# Tracing side-chain changes in a nanobody against an ArsR/SmtB regulator

The target is a metalloregulator ArsR/SmtB family transcription factor from Halieaceae.

Target sequence: MDAHQVFSVLANETRLRCLNLVLRYDEICVCELVDTLGISQPTVSKALSALKQAGILADRRDARWTYYRKNPAMPEWIGAIVSSTLRHLRHLEPYRGDSDRFVPQMAMGGGGKCAV

Starting nanobody, numbered sequentially along the chain: DVQLVESGGGSVQAGGSLRLSCAASGKTISDYVMGWFRQAPGKEREGVAAGVSRGGRTYYADSVKGRFTVSLDNAENTVYLQMNSLKPEDTALYYCAAVRIRGRILFKDSDFDYWGQGTQVTVSS

Modelled complex:
Amino acid sequence: MDAHQVFSVLANETRLRCLNLVLRYDEICVCELVDTLGISQPTVSKALSALKQAGILADRRDARWTYYRKNPAMPEWIGAIVSSTLRHLRHLEPYRGDSDRFVPQMAMGGGGKCAV
Amino acid sequence: DVQLVESGGGSVQAGGSLRLSCAASGKTISDYVMGWFRQAPGKEREGVAAGVSRGGRTYYADSVKGRFTVSLDNAENTVYLQMNSLKPEDTALYYCAAVRIRGRILFKDSDFDYWGQGTQVTVSS
């Protein structure tokens, strides 16, 4: 992926908001992002899919739930761009407020569930 | 680097109440999920209740729902477990536990990093 494609993917507020939370809190399900951002599930899912297709995020399935995390195969130069961008953004709204509002989903007795 | 000290355990008759406290030091509880676990003799340690101070979200095992209440006091850096309508099956060693806030926390002891020494609760019939 060349540089203009990377910047094109990052030039979207919803994608940056999702990316900030995923990279800050390790591994996040779609419902945690919906709850925190107050943005519809289809819009959040599209943003995550775009970040996955760009090689920035990776997903995994666990039963019926999809979780997103940093792509361990992400090229280092892309990681540097993402890191530098989010380091600045974490002090700015809406990104700071997003982090302050984040509350994890927690399941009793295993089988984690996003409340929908 | 988080130290947890439980107190408030003791013996009580069935139907009675106890309040457990867990004083935290080293870090502020506002950055953590605070949980209560219990272990009865010969049984595995099980999750009882948990909470986060941001947003006021709490979680309860089905066996204690409606009887137990978890609360967090950021100013005192303390988490509480109010236990009402106690039953003999609630007899156990009760532990306070903490883990730094992150996505996908299952309420299992393997998900929690910091543990207190436990306080005994005994409910006689």

All structures and outcomes here are computed predictions about the interface, not measurements.

## Mutant 1: F107I

We begin with F107I in CDR3, and predicted affinity for the target improves. The binder's Phe107 lies against target Met106 and Met108 and makes a main-chain hydrogen bond with Ala107 between them. Isoleucine keeps all of this and adds packing against that alanine.

In CDR2, Arg57 and Tyr59 gain contacts with the same stretch, while binder Val33, Ala50 and Ile105 lose touch with target Met106. The smaller aliphatic side chain may let this loop settle differently. F107I is carried forward.

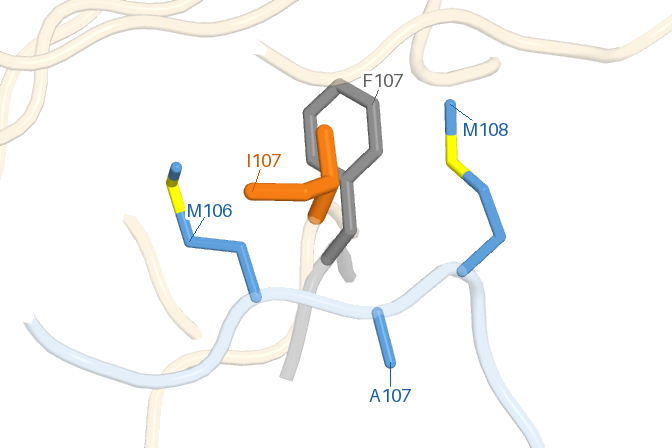
F107I beside target Met106, Ala107 and Met108, with the old side chain in gray, the new one in orange and target residues in blue. Only one of the repeated predictions is pictured each time, with dashes for its possible hydrogen bonds; the description keeps to bonds found in a majority of the models.

## Mutant 2: V52I

V52I, in CDR2, has essentially no effect on predicted binding. Valine touches target Val103, whereas the longer isoleucine meets target Pro104 and Met106. Binder Val33 regains that methionine, but Arg57 and Tyr59 give up the contacts they had just acquired. This looks like an even trade, and we keep Val52.

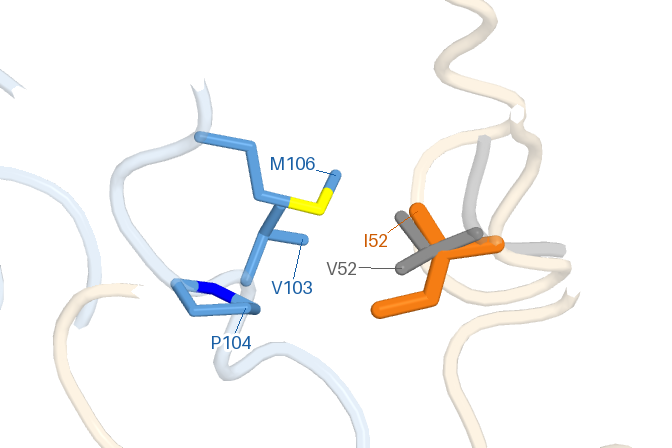
V52I with target Val103, Pro104 and Met106.

## Mutant 3: Y59V and L106Q

With Y59V in CDR2 and L106Q in CDR3, the computed interface is better than that of the best design so far. Valine keeps the tyrosine's contacts with target Met106 and Met108, though it loses the contact with Ala107 and the hydrogen bond to the Met108 backbone. Binder Gln106, like the leucine before it, only grazes the target's glycine-rich tail.

Elsewhere, binder Val33 picks up target Met106, and binder Val52 picks up target Pro104. A small hydrophobic residue seems sufficient beside the two methionines, but we cannot divide the credit between the changes. Both are carried forward.

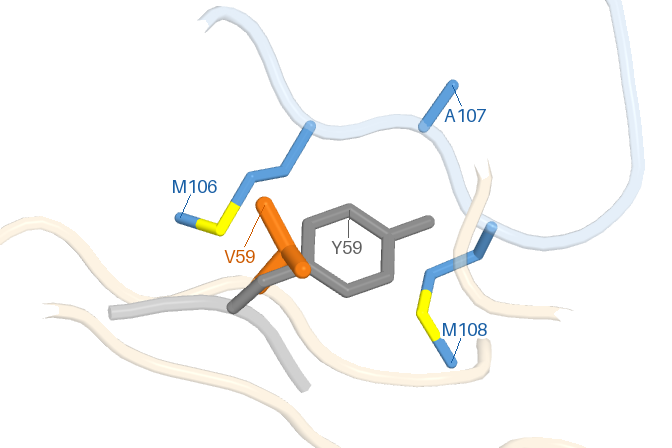
Y59V beside target Met106, Ala107 and Met108.

## Mutant 4: R57A and R102Q

The model says that R57A in CDR2 and R102Q in CDR3 leave the interface about as strong as before. Binder Arg57 rests on target Val103 and Met106, which alanine hardly reaches, and binder Val33 also loses that methionine. At binder position 102, arginine and glutamine both just skim the surface around target Tyr25 and Asp26. Neither positive charge appears essential here, but removing them brings no gain, so both arginines stay.

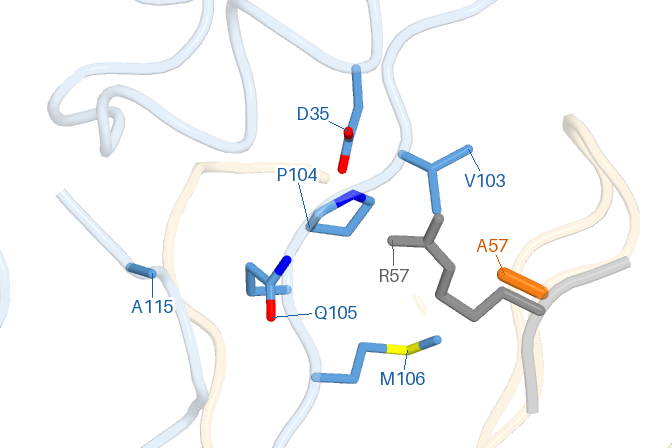
R57A with target Asp35 and the stretch from Val103 to Met106.

## Mutant 5: T58I and V59I

Next come T58I and V59I, neighbours in CDR2, and predicted affinity holds about level. Binder Thr58 only brushes target Met106, and isoleucine there finds no lasting partner. Binder Ile59 keeps the valine's contacts with target Met106 and Met108 and adds Ala107, while binder Arg54 gains target Val103. The extra packing brings no net benefit in this pair, and neither change is kept.

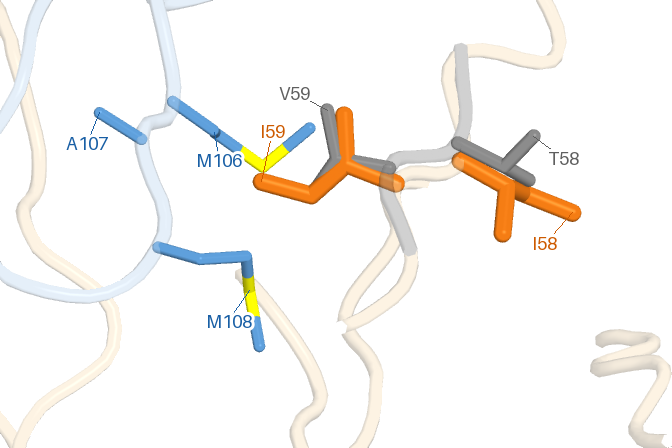
V59I and T58I with target Met106, Ala107 and Met108.

## Mutant 6: R102A and I105Y

R102A with I105Y, both in CDR3, is predicted to be strongly unfavorable. Binder position 102 remains marginal to the interface. Tyrosine at 105 does what isoleucine does, sitting against target Pro104 and pairing its backbone with target Gln105 and Ala107. Binder Gln106 even gains a contact with target Gly111.

The contacts therefore do not explain so large a loss. Since mutant 4 tolerates losing Arg102, I suspect the bulky tyrosine, although this pair cannot establish that. Both changes are dropped.

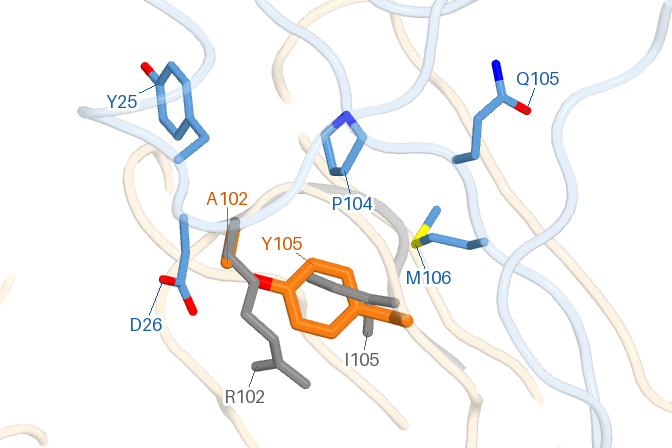
I105Y and R102A with target Tyr25, Asp26, Pro104, Gln105 and Met106.

## Mutant 7: R104G

For R104G in CDR3, the computed interface is likely on a par with that of the best design so far. The arginine forms a salt bridge with target Asp62 and leans on target Tyr67. Glycine loses both but retains the hydrogen bond from its backbone to target Glu32.

An exposed salt bridge often barely repays the cost of shedding water and ordering a long side chain, which may be the case here. The best design so far is unchanged.

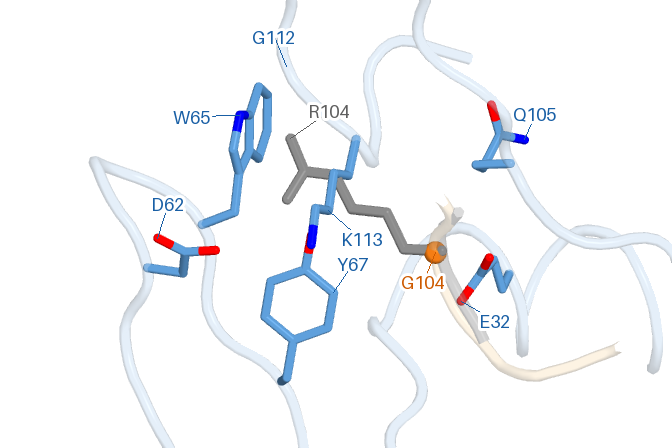
R104G with target Glu32, Asp62, Trp65 and Tyr67.

## Mutant 8: I105P

According to the model, I105P in CDR3 greatly weakens the interface. Binder Ile105 touches target Pro104 and makes main-chain hydrogen bonds with target Gln105 and Ala107. The proline mutant cannot be placed reliably on the target, so we have no new contacts to read. Proline lacks an amide hydrogen and restricts the backbone, either of which could disrupt that pairing. Ile105 stays.

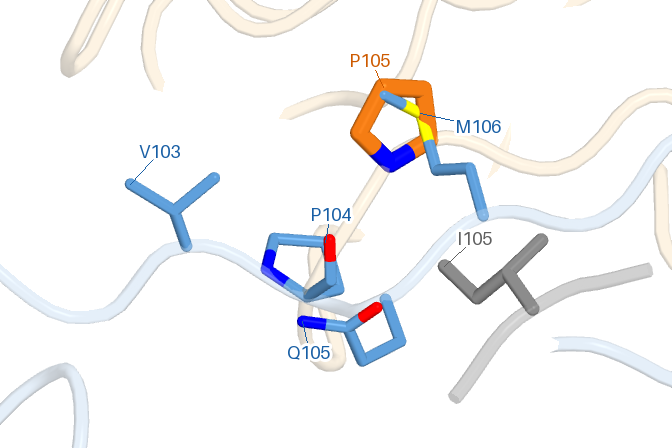
I105P laid onto the earlier design's pose, with target Val103, Pro104, Gln105 and Met106.

## Mutant 9: R57I and I107L

Here we have R57I in CDR2 with I107L in CDR3, and predicted affinity falls. Isoleucine at 57 covers target Val103 and Met106, as arginine does. Leucine at 107 lies along target Met106, Ala107 and Met108, but binder residues 105 and 107 both lose their backbone hydrogen bonds to that alanine.

Leucine branches farther from the main chain than isoleucine and may nudge the two backbones apart, though R57I could also contribute. Neither change is kept.

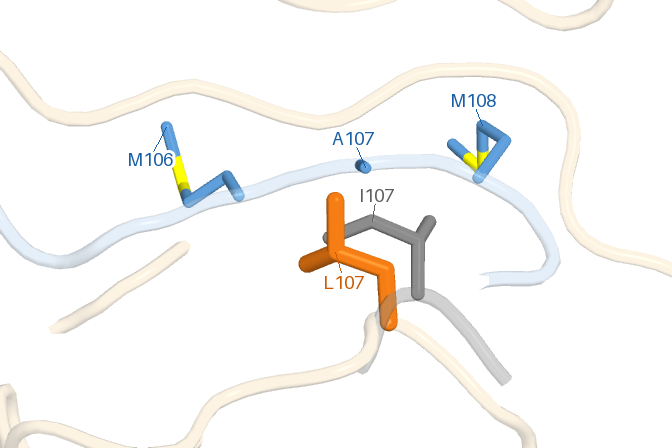
I107L beside target Met106, Ala107 and Met108.

## Mutant 10: I105F and Q106W

The adjacent CDR3 changes I105F and Q106W are unfavorable in the prediction. Phenylalanine keeps the backbone bond to target Gln105, but loses the one to Ala107 along with the contact with Pro104. Tryptophan spreads over target Ala107 and Gly110 to Gly112, a region the glutamine only skirts. Binder Arg54 also loses its hydrogen bond to the backbone of target Phe102.

The added packing apparently fails to offset these losses. Both mutants with an aromatic residue at 105 fare badly, although each carries a second change. We retain Ile105 and Gln106.

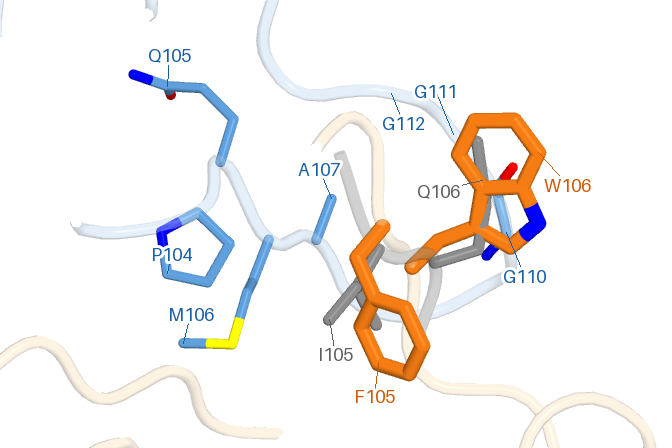
Q106W and I105F with target Pro104 to Ala107 and Gly110 to Gly112.

## Mutant 11: R57Y and R102L

With R57Y in CDR2 and R102L in CDR3, the computed interface is worse than that of the best design so far. Tyrosine preserves the arginine's contacts with target Val103 and Met106. Leucine settles against target Tyr25, which binder Arg102 scarcely reaches, and binder Val52 gains target Val103. Nothing in these contacts accounts for the decline, and we cannot assign it to either change. Both are set aside.

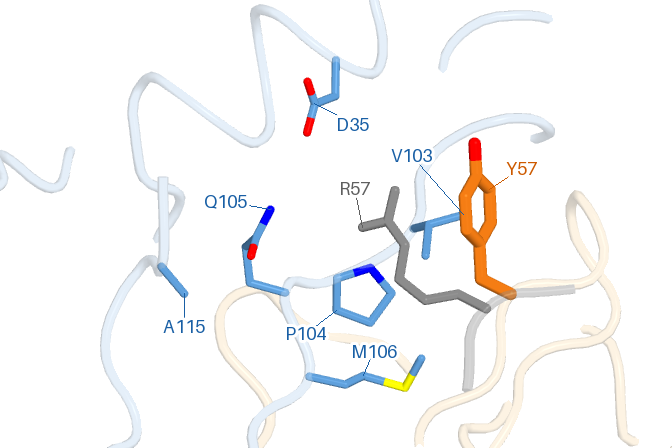
R57Y with target Asp35, Val103, Pro104, Gln105 and Met106.

## Mutant 12: R57Q

The model finds that R57Q leaves the strength of the interface largely intact. Glutamine at this CDR2 position still meets target Val103 but no longer reaches Met106, which also slips away from binder Val33. As in mutant 4, these contacts with the methionine seem dispensable. With nothing gained, Arg57 remains.

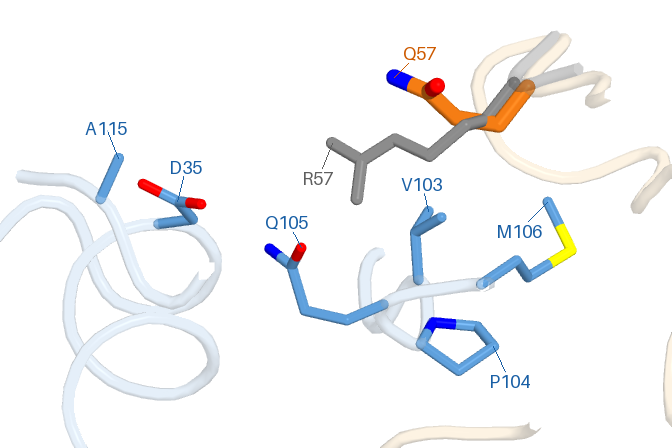
R57Q with target Asp35 and residues Val103 through Met106.

## Mutant 13: R104G and I107M

Now R104G is paired with I107M in CDR3, and predicted affinity improves. Glycine again gives up the salt bridge to target Asp62, but its backbone now bonds to target Tyr67 as well as Glu32. Binder Met107 keeps only target Met108, losing the isoleucine's contact with Met106 and its backbone bond to Ala107.

In CDR2, Arg54 gains packing against target Val103, Arg57 bonds to that valine's backbone, and Val59 reaches target Ala107. Three other contacts go: binder Val33 with target Met106, binder Ile105 with target Pro104, and the backbone bond from binder Gly103 to target Tyr25.

R104G alone is neutral, so the gain presumably comes from methionine or from the combination. A flexible glycine and an unbranched side chain may together let CDR3 reseat. Both changes are carried forward.

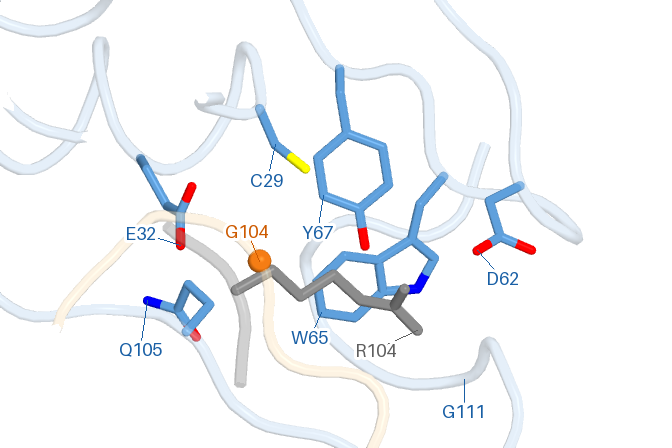
R104G with target Cys29, Glu32, Asp62, Trp65 and Tyr67.

## Mutant 14: Q106T

Q106T, in CDR3, is predicted to be highly unfavorable. In the best design so far, binder Gln106 is no longer peripheral. It lies against target Trp65 and Gly110, hydrogen bonds to target Tyr67 and the backbones of Asp62 and Gly110, and pairs its main chain with target Gly109.

The threonine mutant yields no trustworthy bound arrangement. Threonine is polar too, but it is short and branches next to the backbone, so it probably cannot span these partners. We keep Gln106.

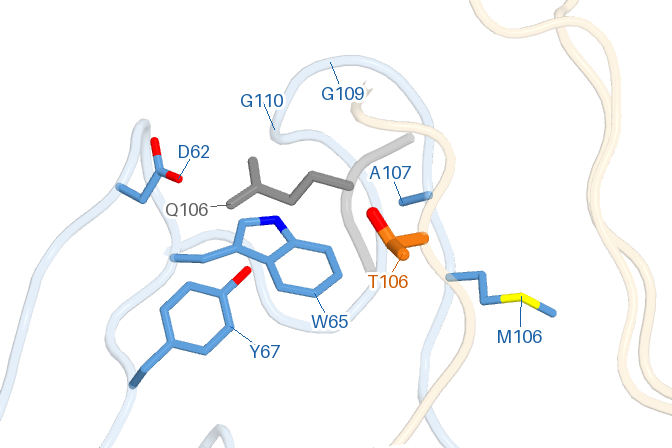
Q106T superimposed on the earlier design's pose, with target Asp62, Trp65, Tyr67, Gly109 and Gly110.

## Mutant 15: G55N

For G55N in CDR2, the computed interface falls below that of the best design so far. Glycine makes only glancing contact with target Val103, whereas asparagine rests against it. Placing a polar amide beside a hydrophobic side chain may be costly, or the loop may need a backbone conformation that suits glycine. The contacts do not distinguish these ideas, and Gly55 stays.

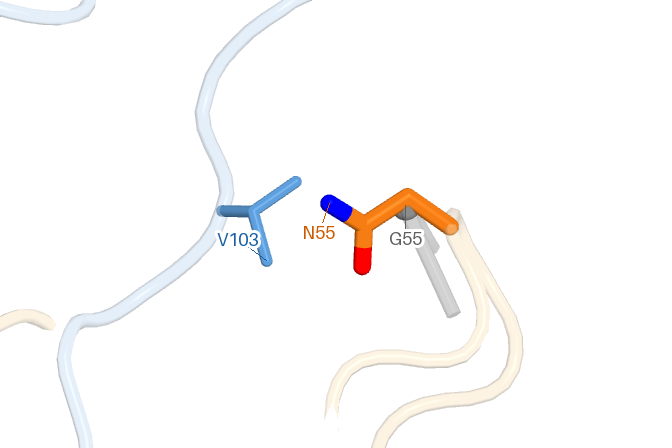
G55N beside target Val103.

## Mutant 16: R54V and K108R

The model says that R54V in CDR2 and K108R in CDR3 leave binding about where it was. Valine keeps the contact with target Val103 but loses the arginine's hydrogen bonds to target Tyr25 and the backbones of Ser99 and Phe102. At binder position 108, arginine preserves the lysine's salt bridge to target Asp62.

Binder Val33 and Met107 gain packing against target Met106 and Ala107, respectively, while binder Gln106 loses its bond to target Gly110. Either the lost bonds are worth little or the gains offset them. Neither change is kept.

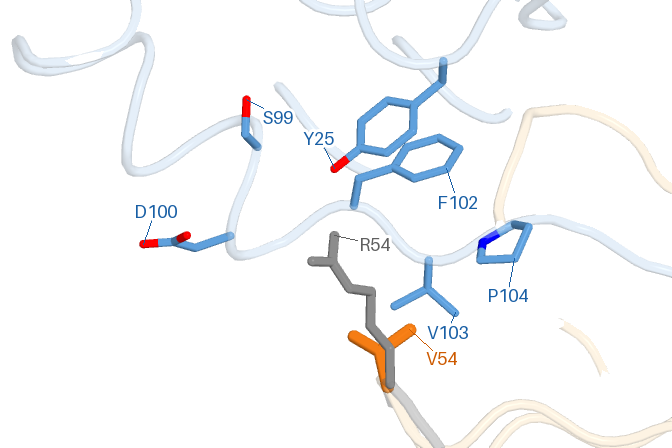
R54V with target Tyr25, Ser99, Phe102 and Val103.

## The final design

Mutant 13 is the best overall, with a confidently modelled interface that is predicted to be far better than the starting one. Relative to the start, it carries Y59V, R104G, L106Q and F107M.

Final sequence: DVQLVESGGGSVQAGGSLRLSCAASGKTISDYVMGWFRQAPGKEREGVAAGVSRGGRTVYADSVKGRFTVSLDNAENTVYLQMNSLKPEDTALYYCAAVRIRGGIQMKDSDFDYWGQGTQVTVSS

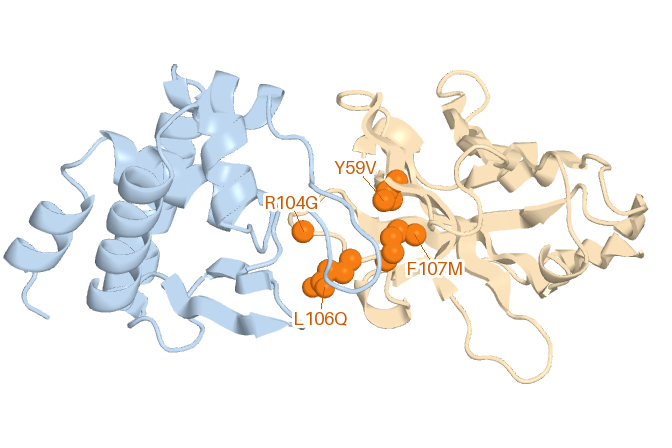
The final complex, with the target in pale blue, the binder in pale orange and side chains that differ from the start as orange spheres.

## What this target wants from a binder

The predictions favor a binder that follows the target loop from Phe102 to Gly110, combining backbone pairing with modest hydrophobic side chains. In CDR3, they favor isoleucine at 105, paired with target Gln105 and Ala107, and glutamine at 106, long enough to link the target's tail to its Asp62, Trp65 and Tyr67. Methionine at 107, against target Met108, does best in the company of glycine at 104.

Around this core, binder Ile101 covers target Tyr25, Phe102 and Pro104, and lysine or arginine at binder 108 meets target Asp62. Valine or isoleucine serves at CDR2 positions 52 and 59. The binder's arginines at 54, 57 and 102 appear replaceable in some combinations, though no replacement tried brings a gain.

The predictions argue most strongly against proline at binder 105 and threonine at 106, and they prefer glycine to asparagine at 55. Aromatic residues at 105 and leucine at 107 are also suspect, although that evidence comes only from paired changes. Extra packing alone is a poor guide here, particularly when it comes at the expense of the backbone pairing at binder position 105.